# Mutating a minibinder against a Chloroflexota phosphoribosyltransferase

The target was a phosphoribosyltransferase from Chloroflexota.

Target sequence: MGLGEALAIPFAHFVRSLAWPVEAVIPIPLSPKRYQERGYNQVALVAYPLALHLQLPYLSQALRRVRETRSQVGLSAQDRRQNVRDAFEARSEWVRGKSVLLVDDVATTGATLSSASEALLSAGAARVYAVTLARSHHFSGGTYDA

Starting binder sequence: MKYRYVAVSIEEEFAGNDLEEVLEAVEESGAPLKGLIFNAKDDKPYTEEEVEELKEKFREAFKNL

This is the structural model for those sequences.
Amino acid sequence: MGLGEALAIPFAHFVRSLAWPVEAVIPIPLSPKRYQERGYNQVALVAYPLALHLQLPYLSQALRRVRETRSQVGLSAQDRRQNVRDAFEARSEWVRGKSVLLVDDVATTGATLSSASEALLSAGAARVYAVTLARSHHFSGGTYDA
Amino acid sequence: MKYRYVAVSIEEEFAGNDLEEVLEAVEESGAPLKGLIFNAKDDKPYTEEEVEELKEKFREAFKNL
Repeated sequence: MGLGEALAIPFAHFVRSLAWPVEAVIPIPLSPKRYQERGYNQVALVAYPLALHLQLPYLSQALRRVRETRSQVGLSAQDRRQNVRDAFEARSEWVRGKSVLLVDDVATTGATLSSASEALLSAGAARVYAVTLARSHHFSGGTYDA
Repeated sequence: MKYRYVAVSIEEEFAGNDLEEVLEAVEESGAPLKGLIFNAKDDKPYTEEEVEELKEKFREAFKNL
């Protein structure tokens, strides 16, 4: 049992209370480089248990990050949007005509969420809803990206 | 007034029509646990009453942590 599992039940209750007509759960993917460095997508620690509790398909391959992006620390809002433009591709056969739930954790900015949502909509998703569940870095000892 | 983006913690809600501003506000609050609620198509923006309801739903879900 991991920390993501401990939060999964309350998070699922929260998401269920939103009453969104979602048909699948899609995690924000890591870039290929970061996936090679870590060996897993830490967003799955939140998104996979959520999908199980919602009894929805978990479509981890429906969305891929296809471009490396640089750190967004210190970038303006415009520069953050440009940094992640076209960074994602969605697979139309998985999302076309569906309302989908995009899930993320503490590591993603608004520009990243917008870019991923645009990729899903461009591939034909009927609607994209997004939720995040993030914990403060101060709560866990204060280590930031660097 | 209606808002496209809502971020919540157990104690506070933040709403707006600029996603980066909403995320920055909830991050600056320092809350140990927070969530974002986002509808990318923007057909159904949230009223102030709905924003407060979302925060209460979040609080209720996480009150025992």

All structures and binding changes described here were computed by a model rather than measured.

## 1. K44E

The first candidate reversed the charge of K44, a binder loop residue with no persistent target contact. When introduced into this binder, K44E had essentially no effect on predicted binding. The glutamate did not engage the target either, which probably explains why its charge mattered so little. The starting design remained the template.

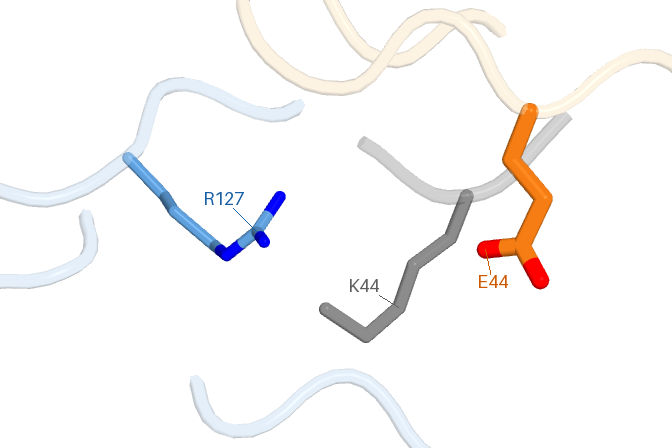
K44E with target R127, showing the old side chain in gray, the new one in orange and the target in blue. Dashes in these pictures mark polar contacts in a single prediction; only those that persist from model to model count as bonds in the text.

## 2. A31L

Binder A31, in the loop leading into strand 3, only grazed target S136. Given A31L, the model expected diminished binding, and it could no longer place the binder reliably. Leucine may have been awkward to accommodate in this template's loop, although no specific clash could be identified. Alanine stayed.

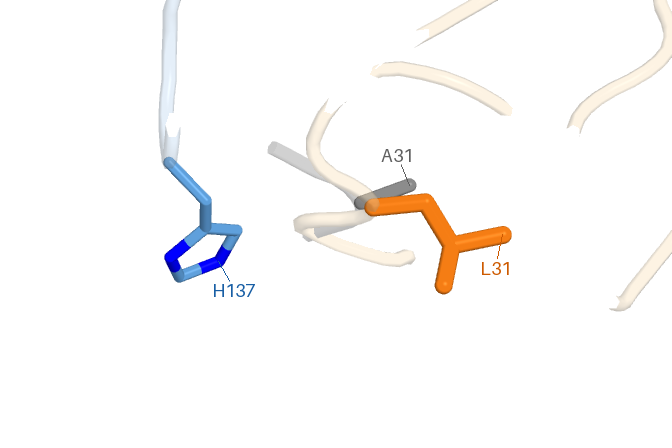
A31L, shown with target H137.

## 3. K34R

On binder strand 3, K34 lay against target A134, and their backbones shared a hydrogen bond. What K34R did to predicted binding was reduce it sharply, leaving no dependable model of the complex. Since arginine preserves the positive charge, the difficulty may have been the shape or solvation of its guanidinium group. The mutation was dropped.

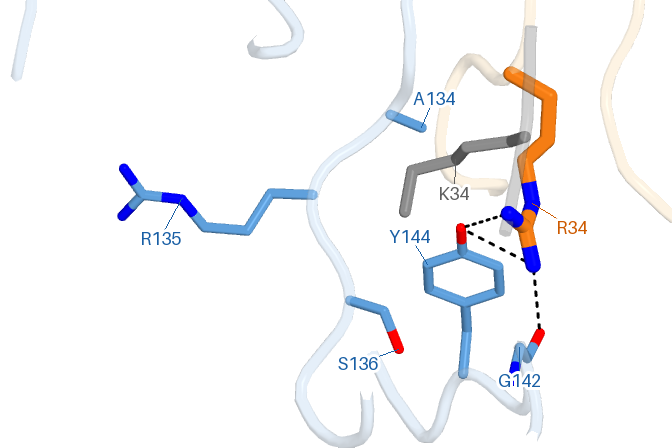
K34R with target A134, R135, S136, G142 and Y144.

## 4. F62R

F62, on binder helix 2, nestled among target L7, P10, F11 and L133. The F62R variant was predicted to underperform the template by a wide margin and was discarded. Its binding geometry was uncertain, but the chemistry suggests a reason: this nonpolar patch offers little to compensate a charged group for the water it must shed.

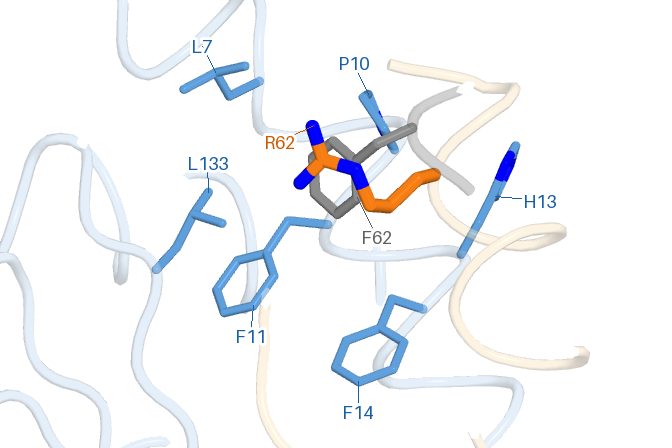
F62R laid onto the template's pose, with target L7, P10, F11, H13, F14 and L133.

## 5. F62M

The next candidate put methionine in place of the same binder ring, opposite target L7, P10, F11 and L133. In the model, F62M severely impaired binding, and no convincing arrangement of the two chains emerged. Hydrophobic character alone was apparently insufficient. Both replacements removed a broad, rigid ring, which likely spanned the patch better than a flexible chain could. F62 was retained.

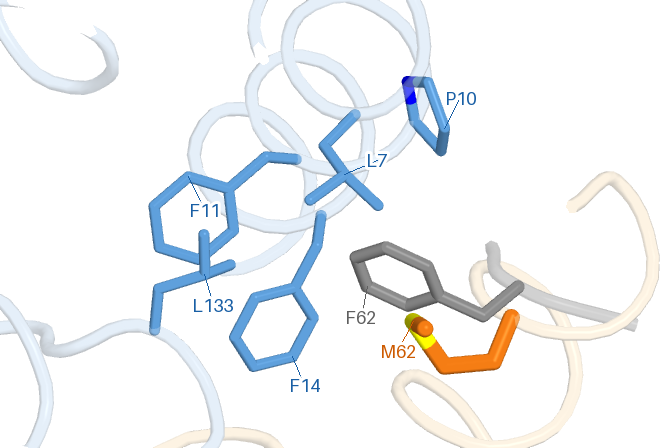
F62M with target L7, P10, F11, F14 and L133.

## 6. L36Y

Binder L36, in strand 3, rested on target T132 and hydrogen-bonded to it through its own main chain. With L36Y, the model expected weaker binding and gave no trustworthy placement of the binder. The larger tyrosine may have fitted poorly where the two backbones had to approach closely. The template kept its leucine.

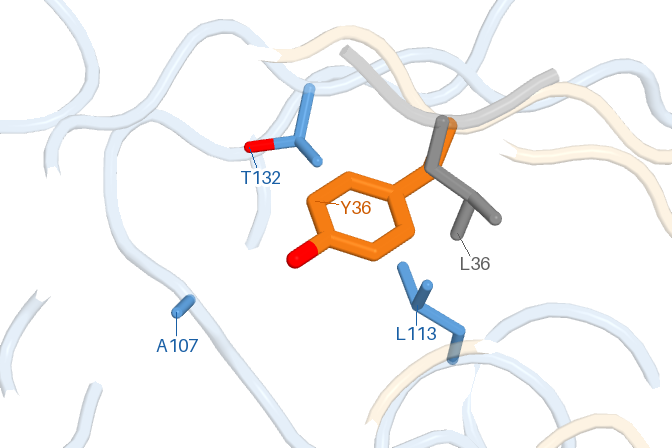
L36Y with target A107, L113 and T132.

## 7. L19G

L19, on binder helix 1, covered target G110. The predicted effect of L19G was to reduce binding, and it was not adopted. The new contacts could not be assigned with confidence. A target glycine leaves room for a partner's side chain, so removing the leucine plausibly left a gap, and glycine may also have loosened the binder's helix.

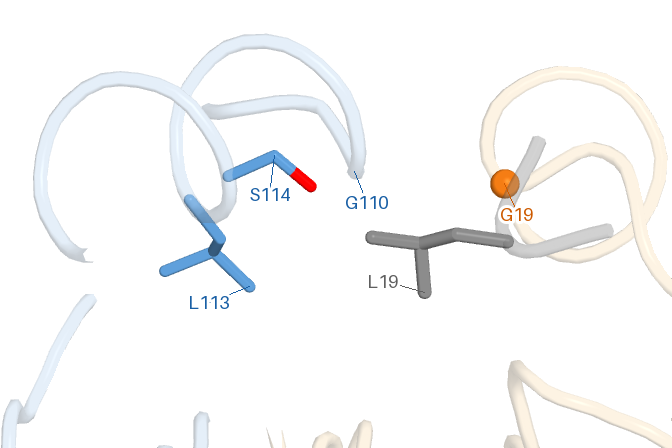
L19G with target G110, L113 and S114.

## 8. F38I

On binder strand 3, F38 paired its backbone with target A130 and also leaned against that residue. The F38I variant fell short of the template in computed binding, with its position on the target unresolved. Isoleucine generally suits strands, so the loss more likely reflected its shorter reach and branched shape than its backbone preference. Phenylalanine stayed.

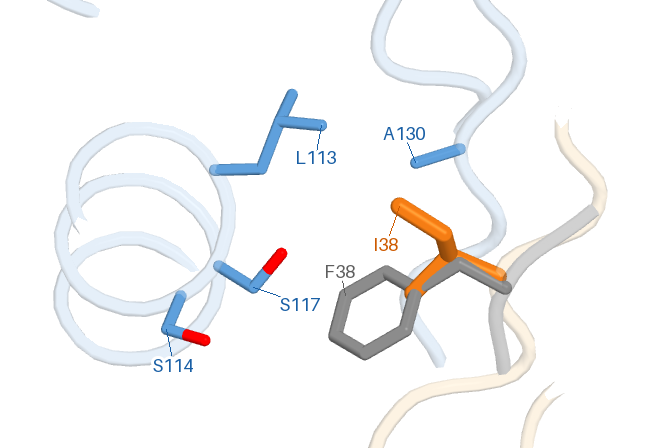
F38I with target L113, S114, S117 and A130.

## 9. F58L

Binder F58, one turn from F62 on helix 2, bridged target F14 and L133. Introducing F58L greatly impaired predicted binding, and the model did not settle on a reliable complex. Leucine is smaller and lacks an aromatic face, so it may have been unable to reach both target residues at once. The candidate was set aside.

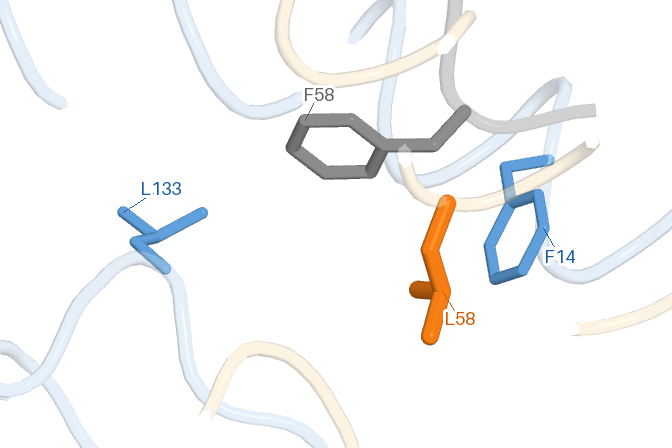
F58L with target F14 and L133.

## 10. L36N

This candidate returned to binder L36, the strand partner of target T132, with asparagine. Given L36N, the model expected much weaker binding, and the docking was too uncertain to interpret. Asparagine is close to leucine in size, but polar and less inclined to form strands. Together with L36Y, this suggested a need for a moderately sized nonpolar residue, and L36 remained.

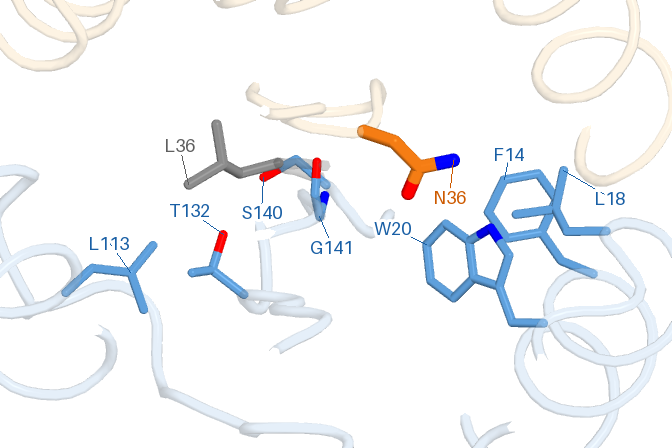
L36N with target residues including F14, L18, W20, L113 and T132.

## 11. Y46M

Y46, in the binder loop before helix 2, made only glancing contact with target W20. What Y46M did to modelled binding was lower it drastically, with no well-defined bound arrangement. So slight a contact hardly explains so large a loss. The tyrosine may have supported the binder's own fold, and it stayed in the template.

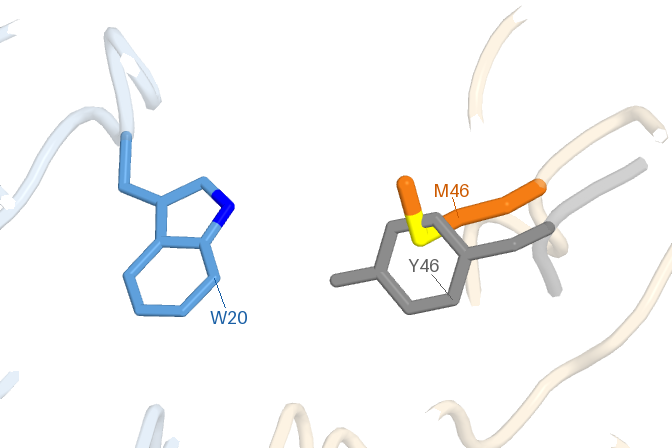
Y46M, shown with target W20.

## 12. E52K

E52 sat on binder helix 2 without any lasting contact with the target. The E52K variant outperformed the template in predicted binding and took its place. The lysine made no stable contact either, so the contacts did not explain the gain. A change in overall charge or in interactions within the binder might have contributed.

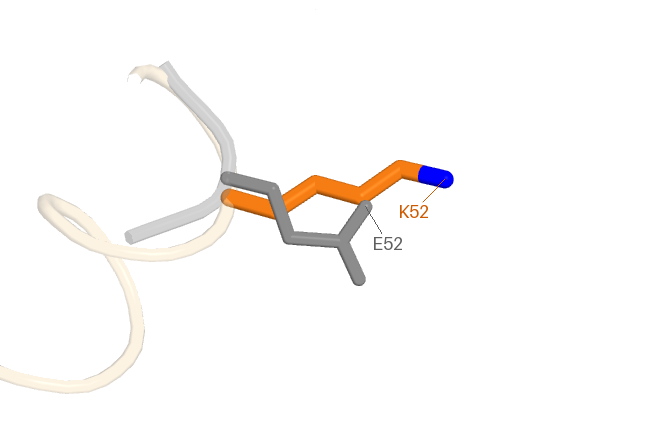
E52K, with no target residue near enough to be drawn.

## 13. K34Y

In the template carrying E52K, binder K34 met target A134 only through their backbone hydrogen bond. When introduced here, K34Y improved predicted binding, and it was carried forward.

Y34 kept the hydrogen bond and added packing against A134. Elsewhere, binder L33 gained contact with target L7, while binder L36 lost one hydrogen bond to target T132 but kept its backbone pairing. A flat, neutral ring may have settled on this surface better than lysine or arginine, although arginine had been tried in an earlier template.

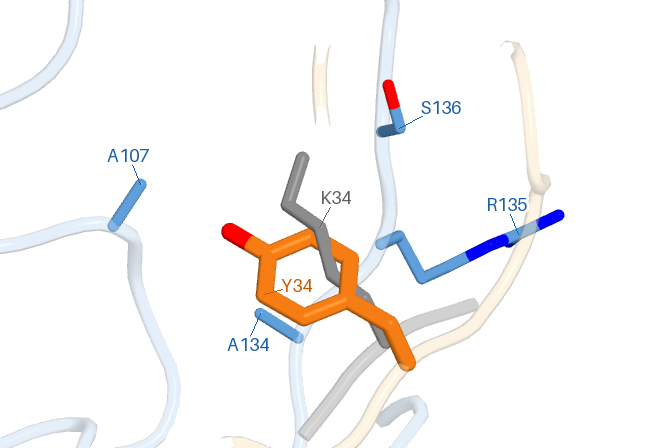
K34Y with target A107, A134, R135 and S136.

## 14. A31L

A31L was tried again with E52K and K34Y in place, where binder A31 still just brushed target S136. The model expected this mutation to diminish binding. L31 found no consistent partner on the target, so it probably added nonpolar bulk without any useful packing in return. The template was unchanged.

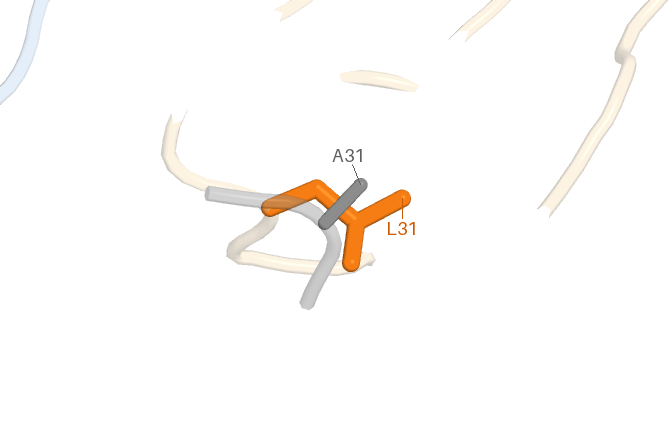
A31L, with no target residue within drawing range.

## 15. G35A

Binder G35 lay within strand 3 and had only marginal contact with target T132. The computed effect of G35A was to improve binding, and it joined E52K and K34Y in the template.

The new alanine packed against target F14, a ring that binder I37 and helix 2 also contacted. Its methyl group probably filled a small space in that hydrophobic cluster. Replacing glycine may also have stiffened the strand between the hydrogen-bonding positions 34 and 36.

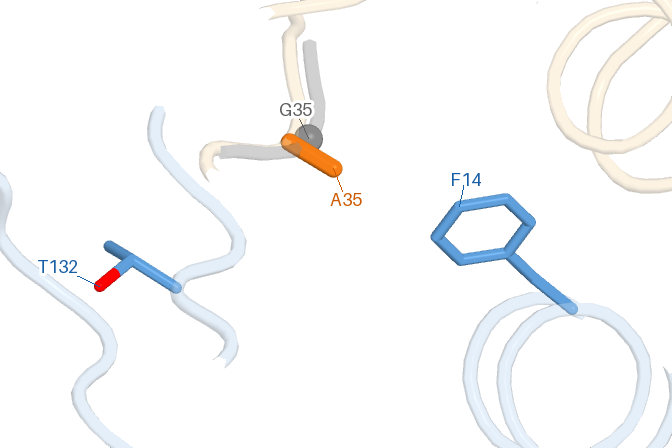
G35A with target F14 and T132.

## 16. A31L

With G35A now present, binder A31 was again changed to leucine, starting from the same faint contact with target S136. The variant's predicted binding paralleled the template's, and it was not kept. L31 merely skimmed S136, while binder A61 picked up a contact with target H13. The cost of leucine thus seemed to depend on the surrounding sequence, but in none of these templates did it gain a real hold on the target.

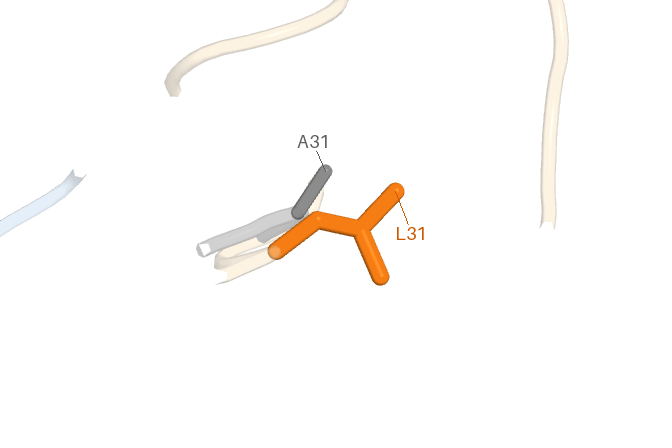
A31L, with no target residue close enough to appear.

## 17. I37V

I37, on binder strand 3, sat against target F14 and W20. Introducing I37V made little difference to predicted binding. Valine preserved both aromatic contacts and also touched target V131. Both side chains are β-branched and hydrophobic, which probably made them interchangeable here despite the difference in size. The template retained isoleucine.

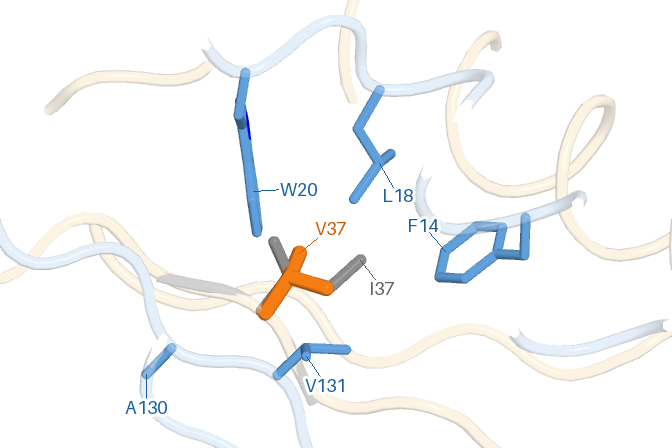
I37V with target F14, L18, W20, A130 and V131.

## 18. V51I

Binder V51, on helix 2, had no sustained interaction with the target. Given V51I, the model expected binding to be about the same. Isoleucine likewise stayed out of the interface, though a salt bridge appeared between binder D42 and target R127. It brought no evident benefit, perhaps because water competes well for such charges, and the mutation was left out.

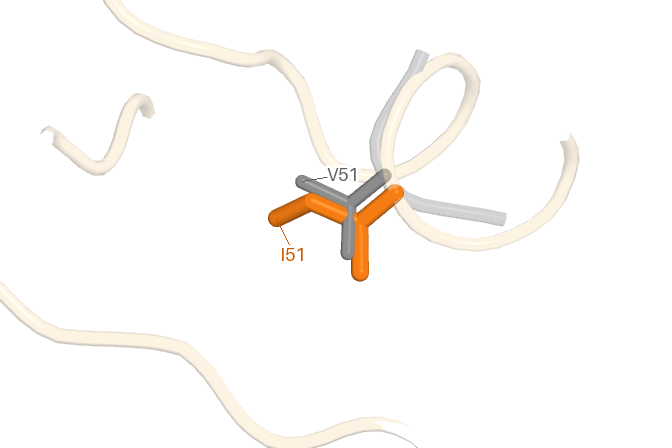
V51I, with no target residue near enough to show.

## 19. N39K

At the end of binder strand 3, N39 rested against target Y129. What N39K did to predicted binding was essentially nothing. Lysine lay against the same ring, suggesting that this contact depended little on the amide or on charge. Asparagine was kept.

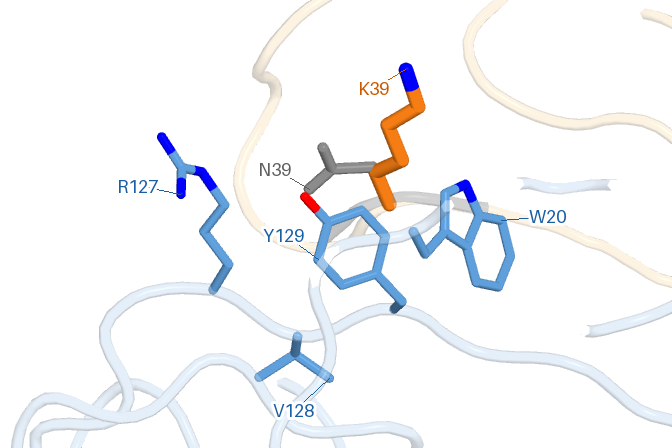
N39K with target W20, R127, V128 and Y129.

## The resulting design

The best design combined E52K, K34Y and G35A. It was predicted to bind far better than the starting binder, and its interface was modelled with confidence.

Final sequence: MKYRYVAVSIEEEFAGNDLEEVLEAVEESGAPLYALIFNAKDDKPYTEEEVKELKEKFREAFKNL

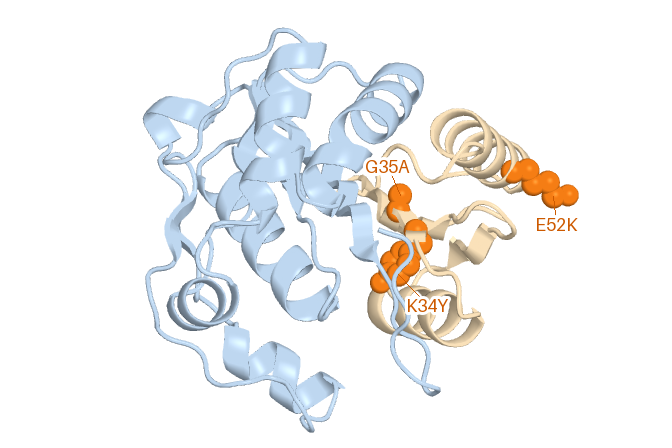
The final complex, with the target in pale blue, the binder in pale orange and the side chains that differ from the start as orange spheres.

## What this target wants from a binder

The predictions favored a binder that laid a strand alongside the target's own. Binder P32, Y34, L36, F38 and A40 made backbone hydrogen bonds with target S136, A134, T132, A130 and V128, respectively. Side chains still mattered along this ladder. The model preferred tyrosine at 34, a medium-sized hydrophobic leucine at 36, and phenylalanine at 38, against target L113 and A130.

The intervening strand positions worked with helix 2 to cover a hydrophobic surface. Around target F14, the predictions favored alanine over glycine at binder position 35, either isoleucine or valine at 37, and an aromatic ring at 58. They also favored a ring at binder position 62, against target L7, P10, F11 and L133. On helix 1, binder L19 covered target G110, while binder E20, which was never varied, hydrogen-bonded to the backbone of target G110 and A111.

The predictions argued against giving up the binder's rings at 38, 58 and 62, or at 46, despite its slight contact. They also disfavored arginine at 34, tyrosine or asparagine at 36, and glycine at 19, while leucine at 31 was neutral at best. Positions 39, 44 and 51 tolerated the mutations tried, and lysine was preferred to glutamate at 52 for reasons the contacts did not reveal.